A tryptophan juts from a greasy helix on the target, a PEGA domain-containing protein from Clostridium, next to a loop of mixed polar and hydrophobic residues. All structures and binding effects here are a model's plausible guesses, not measurements.

Target: MGEILITRDYHELYSSQEFKIIIDGKEVNNIKNNKRKVISLSVGQHEMYIQVMGTKSPTKIVNIEPKKTLRLSCGSNLKGFKYIFHWLFAFSKNNIYLEETI

Starting minibinder: ESFRESLRLVLRMAIRIMERAIRRNAGNPRKLRRARRALRRLRRLLRRIEALMRAGGTNEEFNEVFIELHEIRAENPDFFRLDQ

Predicted complex (target, then binder):
Amino acid sequence: MGEILITRDYHELYSSQEFKIIIDGKEVNNIKNNKRKVISLSVGQHEMYIQVMGTKSPTKIVNIEPKKTLRLSCGSNLKGFKYIFHWLFAFSKNNIYLEETI
Amino acid sequence: ESFRESLRLVLRMAIRIMERAIRRNAGNPRKLRRARRALRRLRRLLRRIEALMRAGGTNEEFNEVFIELHEIRAENPDFFRLDQ
Repeated sequence: MGEILITRDYHELYSSQEFKIIIDGKEVNNIKNNKRKVISLSVGQHEMYIQVMGTKSPTKIVNIEPKKTLRLSCGSNLKGFKYIFHWLFAFSKNNIYLEETI
Repeated sequence: ESFRESLRLVLRMAIRIMERAIRRNAGNPRKLRRARRALRRLRRLLRRIEALMRAGGTNEEFNEVFIELHEIRAENPDFFRLDQ
């Protein structure tokens, strides 16, 4: 067994909504704005994404190692005019990120 | 600058883009109809977000404005391109 430590970064968008944490096609947990969760998973490869109100993050492939904690962060990348402008015009369909952190 | 103010400013820019699209597509009735519909929706969203800002609207209400802006972008990808 290994672990994921996932942090949801603060953002006003969706702030009253929980992010659903989907692993291998199943909702296994949820996370509130500006909170952290530890999720235990079997060793090996898993597919993971975040879902909220009809939008989702890109699906991330995570590799779980025994006795190790994989650190992830999630949130909205729409943090100001520049990001919303680029989202509108750069054809990105994803406003939710799910990224590995150090 | 707050997320709400940033969203309002982007809406104003999107309106200008649609006004330009209408002028540039005067000879294309299909694109013109699409651009005019998008412009009406964007103007309604701008009025909505300004009213929400004055009244102290909830995050959910602002999220609904963002969701419709996302829908308008998805329906009109050709008008929301930086390389055009």

That tryptophan is W87. The binder lays helix 1 along the target's F81, I84, F85, L88 and F89, while helix 3 runs from the target's E12–S16 loop to W87. Each variant is compared with the best so far, called the working design.

Flag on R4Y with H70K: a predicted affinity loss. R4 in helix 1 forms a salt bridge with target E12, and H70 in helix 3 rests against W87. The variant has no reliable pose, so losing either the charge pair or the ring contact could be responsible.

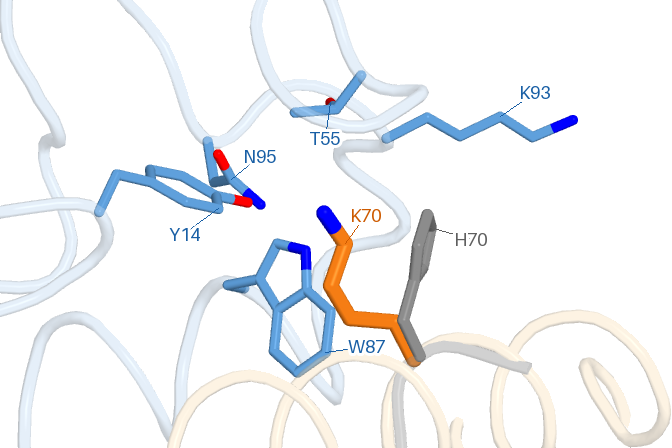
H70K overlaid on the earlier pose near target Y14 and W87, with the old side chain gray, the new one orange and target residues blue. Only one of the repeated predictions is pictured each time, with dashes for its possible hydrogen bonds; a bond that most other predictions lack is treated as absent in the text.

For the E1Y and L82F variant, binding probably stays about the same. At the binder's ends, Y1 reaches target F81, where E1 had no lasting contact, and F82 takes over leucine's contact with target F89. Extra aromatic surface seems to buy little here, and neither mutation is kept.

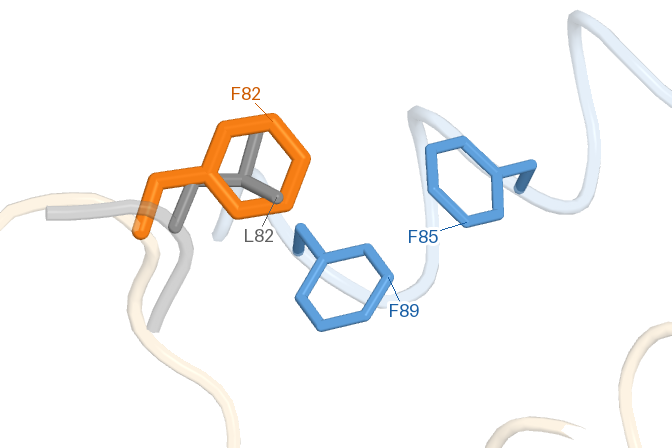
L82F beside target F85 and F89, with the old binder overlaid on the new pose.

Carrying N59Y and F80W, the binder is expected to attach less firmly. N59 in helix 3 touches target E12, and F80 in the tail touches L88. Either larger ring may be hard to accommodate, but the model finds no convincing pose to check.

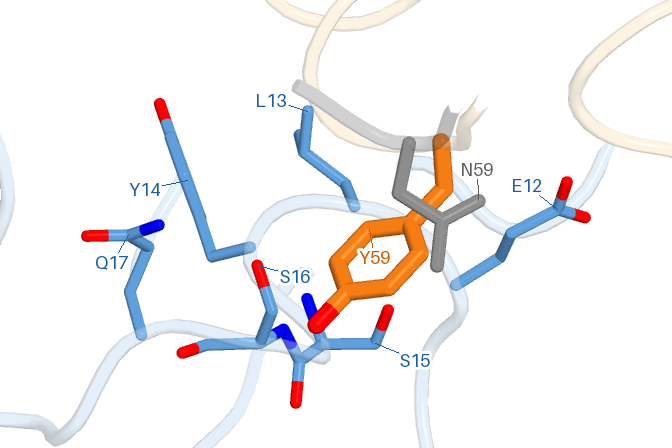
N59Y overlaid on the earlier pose, along the target's E12–Q17 loop.

Flag on N63D with I67V: a large predicted affinity gain. In helix 3, N63 hydrogen-bonds to the backbone of target Y14. D63 bonds to the backbones of Y14, S15 and S16, and to the S16 side chain. A carboxylate suits such a row of donors, which plausibly explains the gain. However, V67 also adds target Q17 to its M53 contact, and binder E71 now reaches M53, so the credit cannot be divided. Both mutations enter the working design.

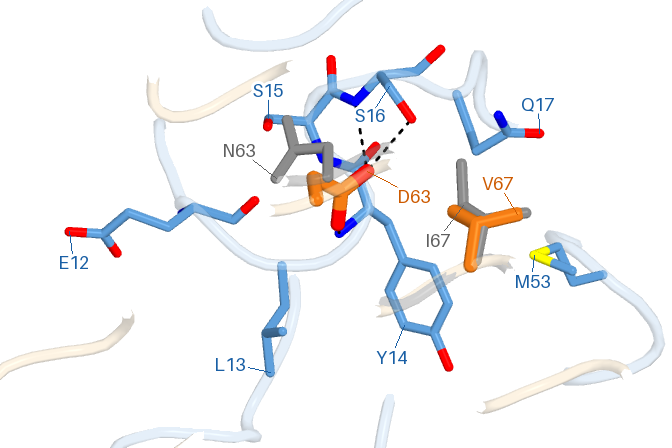
N63D and I67V near target Y14, S15, S16, Q17 and M53, with the old binder overlaid on the new pose.

For the L9A and L69Y variant, binding probably deteriorates sharply, and no dependable pose emerges. Binder L9 covers target F81, and L69 flanks W87. Alanine removes hydrophobic surface, while tyrosine adds bulk and a hydroxyl. Either could do the damage.

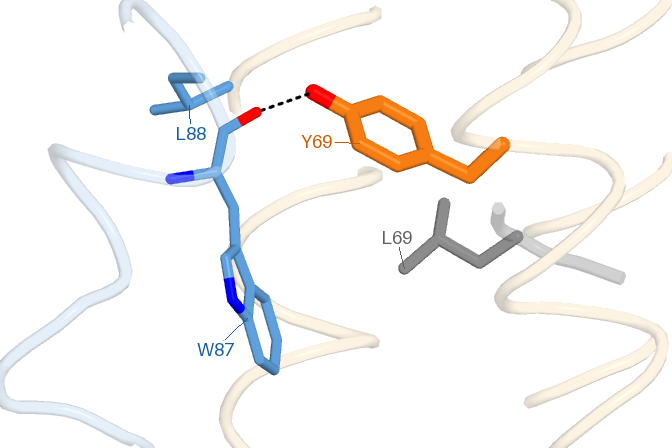
L69Y beside target W87 and L88.

Carrying R73K and L82R, the binder is predicted to attach more firmly. At the end of helix 3, R73 hydrogen-bonds to the backbone of target W87 and L88, whereas K73 bonds to W87 and A90. Both offer positively charged donors suited to the carbonyls at a helix end. R82 gives up leucine's contact with target F91 but stays against F89 and forms a backbone-to-backbone hydrogen bond with it. The pair is kept.

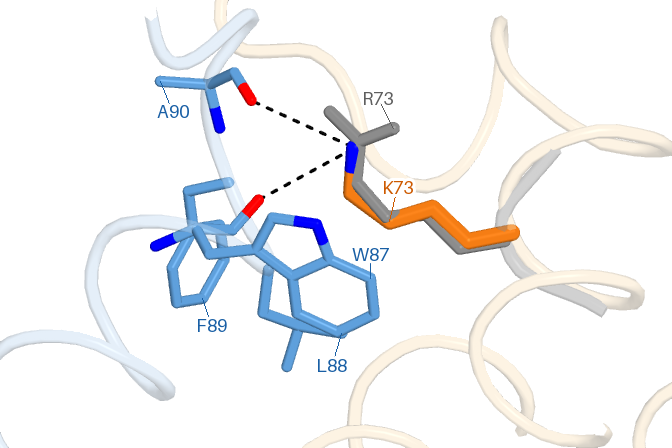
R73K beside target W87, L88, F89 and A90.

Flag on S6A: predicted affinity is essentially unchanged. In helix 1, alanine still touches target F81 but cannot make serine's hydrogen bond to its backbone. The R82 backbone bond also disappears, suggesting that neither bond is crucial. The working design retains serine.

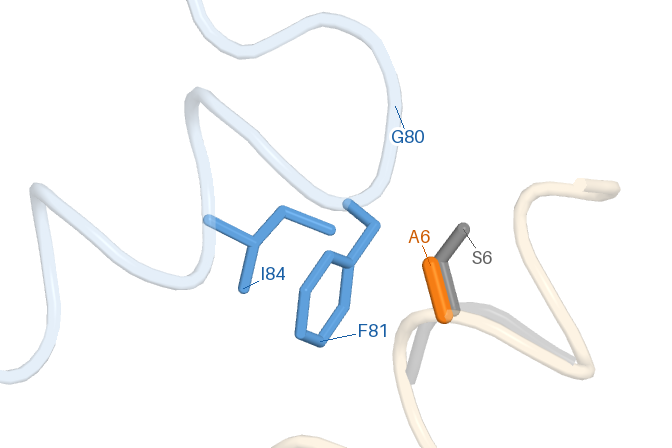
S6A near target G80, F81 and I84.

For the E1M and N59V variant, binding probably improves. E1 by now touches target F81, and M1 keeps that contact with a side chain better matched to a phenyl ring. V59 stays against target E12 but loses asparagine's hydrogen bond to Y10, while binder E60 settles against S16. Hydrophobic packing may outweigh the lost bond. Both mutations carry forward.

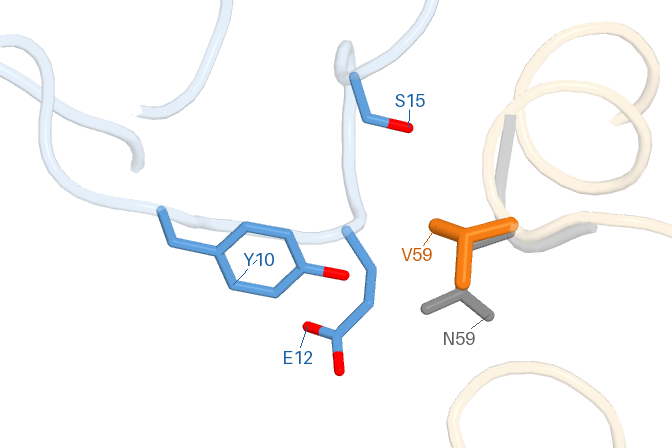
N59V near target Y10, E12 and S15.

Carrying F66W and K73Y, the binder is expected to attach far less firmly. F66 in helix 3 spans target L13, Y14 and W87, but W66 reaches only L13. Y73 touches W87 without lysine's backbone bond or its L88 contact. Binder L69 also loses W87, and H70 loses Y14, as though the larger rings displace helix 3.

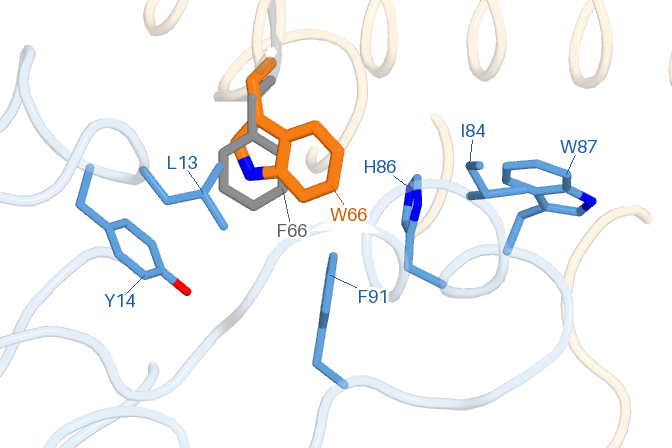
F66W near target L13, Y14 and W87.

Flag on M13E: a predicted affinity gain, and this lone mutation is kept. In helix 1, methionine touches target F81, F85 and F89, while glutamate touches F85, L88 and F89. Its methylene groups can pack against these residues, but the contacts do not explain why a charge helps on so greasy a surface.

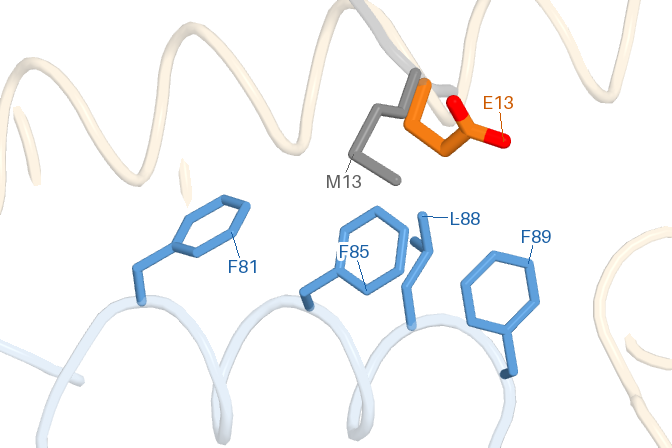
M13E among target F81, F85, L88 and F89.

For the K73N and P77Y variant, binding probably deteriorates greatly. The shorter N73 bonds to the backbone of target L88, abandoning lysine's bonds to W87 and A90 and its packing. In the tail, Y77 trades proline's contact with target F91 for F89 and A90, with a hydrogen bond to the F89 backbone. Binder E13 and I17 both lose L88, so the new contacts apparently fail to repay the losses.

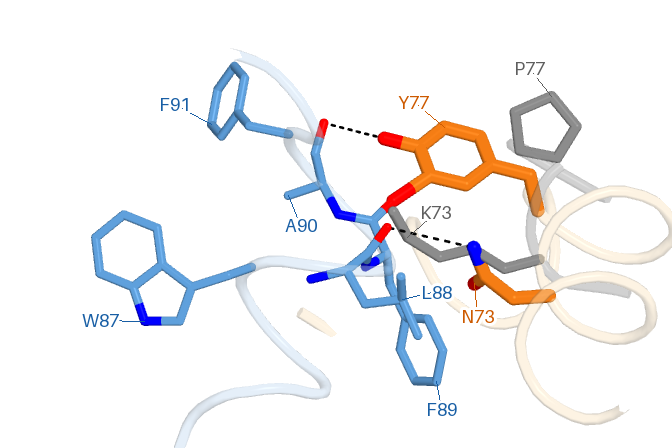
K73N and P77Y along target W87 to F91.

Carrying V10I and F66R, the binder is predicted to attach much less firmly, with no credible pose. Binder V10 nestles among target F81, I84, F85 and L88, where an extra methylene may not fit. F66R puts a charge in place of the ring that links target L13, Y14 and W87.

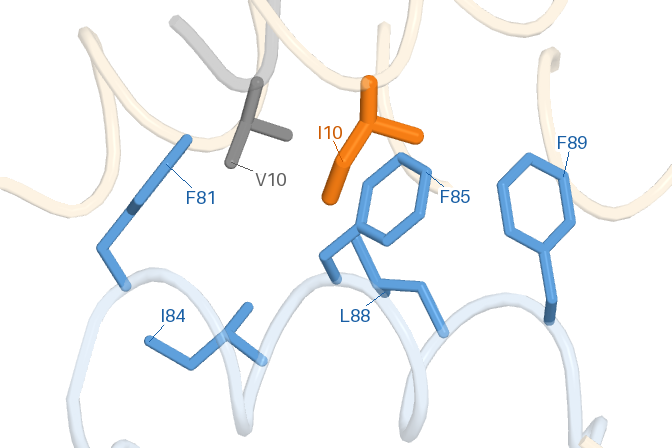
V10I among target F81, I84, F85 and L88.

Flag on V59I with V67T: a large predicted affinity loss. I59 still touches target E12, and T67 still touches Q17 and M53, so the contacts leave the drop unexplained. Threonine's hydroxyl may be unwelcome beside methionine, or isoleucine may be too bulky.

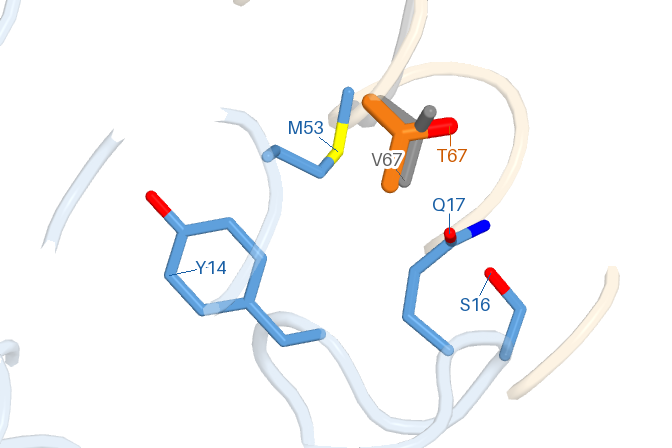
V67T near target Y14, S16, Q17 and M53.

For the F3W and L69F variant, binding probably weakens substantially. In helix 1, W3 keeps phenylalanine's contacts with target E12 and L13, adds a hydrogen bond to E12 and reaches W87. Yet F69 only grazes W87, binder L9 loses F81, and V10 loses F81 and F85. The added bulk seems to rearrange the interface at the expense of its established packing.

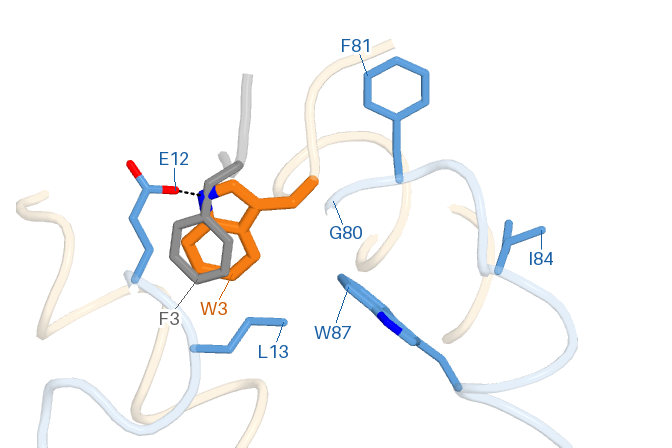
F3W near target E12, L13, F81 and W87.

Carrying E64Q and K73Q, the binder is expected to hold far more weakly. Binder position 64 only brushes target S16 either way. Q73, like N73, bonds to the L88 backbone and loses W87, A90 and F91. Lysine's length and charge may both matter, though E64Q could contribute.

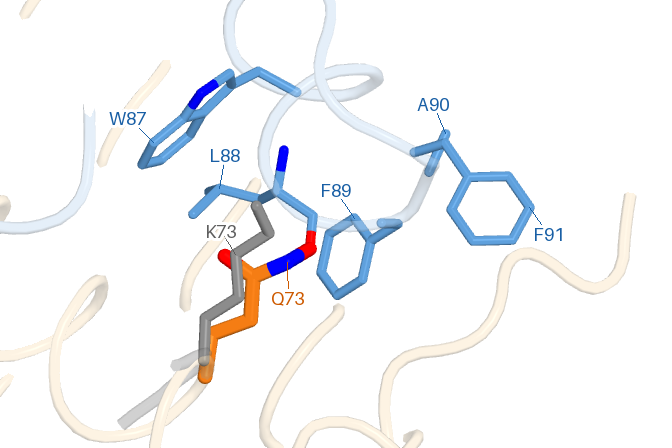
K73Q beside target W87, L88, A90 and F91.

Flag on V10I with D63H: a large predicted affinity loss, with no trustworthy pose. Histidine is unlikely to reproduce aspartate's hydrogen bonds to target Y14, S15 and S16. V10I again alters the snug contact with the target helix, but it never appears alone, so its share is uncertain.

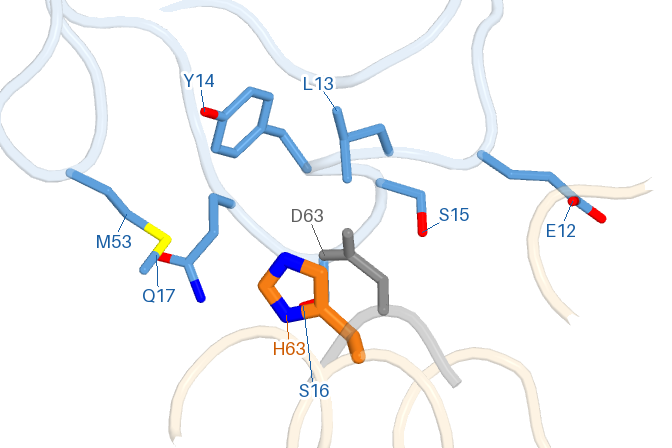
D63H beside target Y14, S15 and S16.

The best design overall combines E1M, M13E, N59V, N63D, I67V, R73K and L82R. It has a confidently modelled interface and is predicted to bind far better than the start.

Final sequence: MSFRESLRLVLREAIRIMERAIRRNAGNPRKLRRARRALRRLRRLLRRIEALMRAGGTVEEFDEVFVELHEIKAENPDFFRRDQ

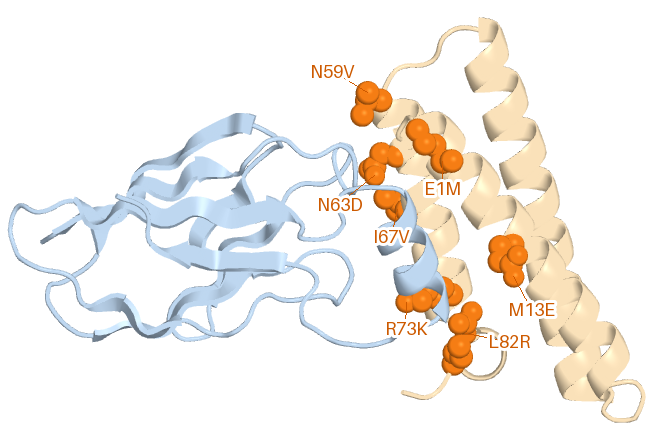
The final complex, with the target pale blue, the binder pale orange and side chains that differ from the start as orange spheres.

Against this target, the predictions favor hydrophobic packing held between two polar anchors. One anchor is aspartate at binder position 63, accepting hydrogen bonds from the target's Y14–S16 loop. The other is lysine at 73, donating to backbone carbonyls at the end of the target helix. Between them, binder F66, L69 and H70 surround W87, and V67 meets M53. On helix 1, binder L9 and V10 cover the F81 side of the target helix, while E13 and I17 lie against L88 and F89. Position 6 accepts serine or alanine, and the ends of the binder tolerate varied side chains.

The predictions disfavor larger rings at 66 and 69, neutral replacements for K73, and swapping out D63. They also counsel caution over small changes to the valines at 10, 59 and 67. These warnings all come from paired mutations, so they mark risks without proving individual causes. Side chains that preserve the existing fit generally fare better than bulkier ones that reach for new contacts.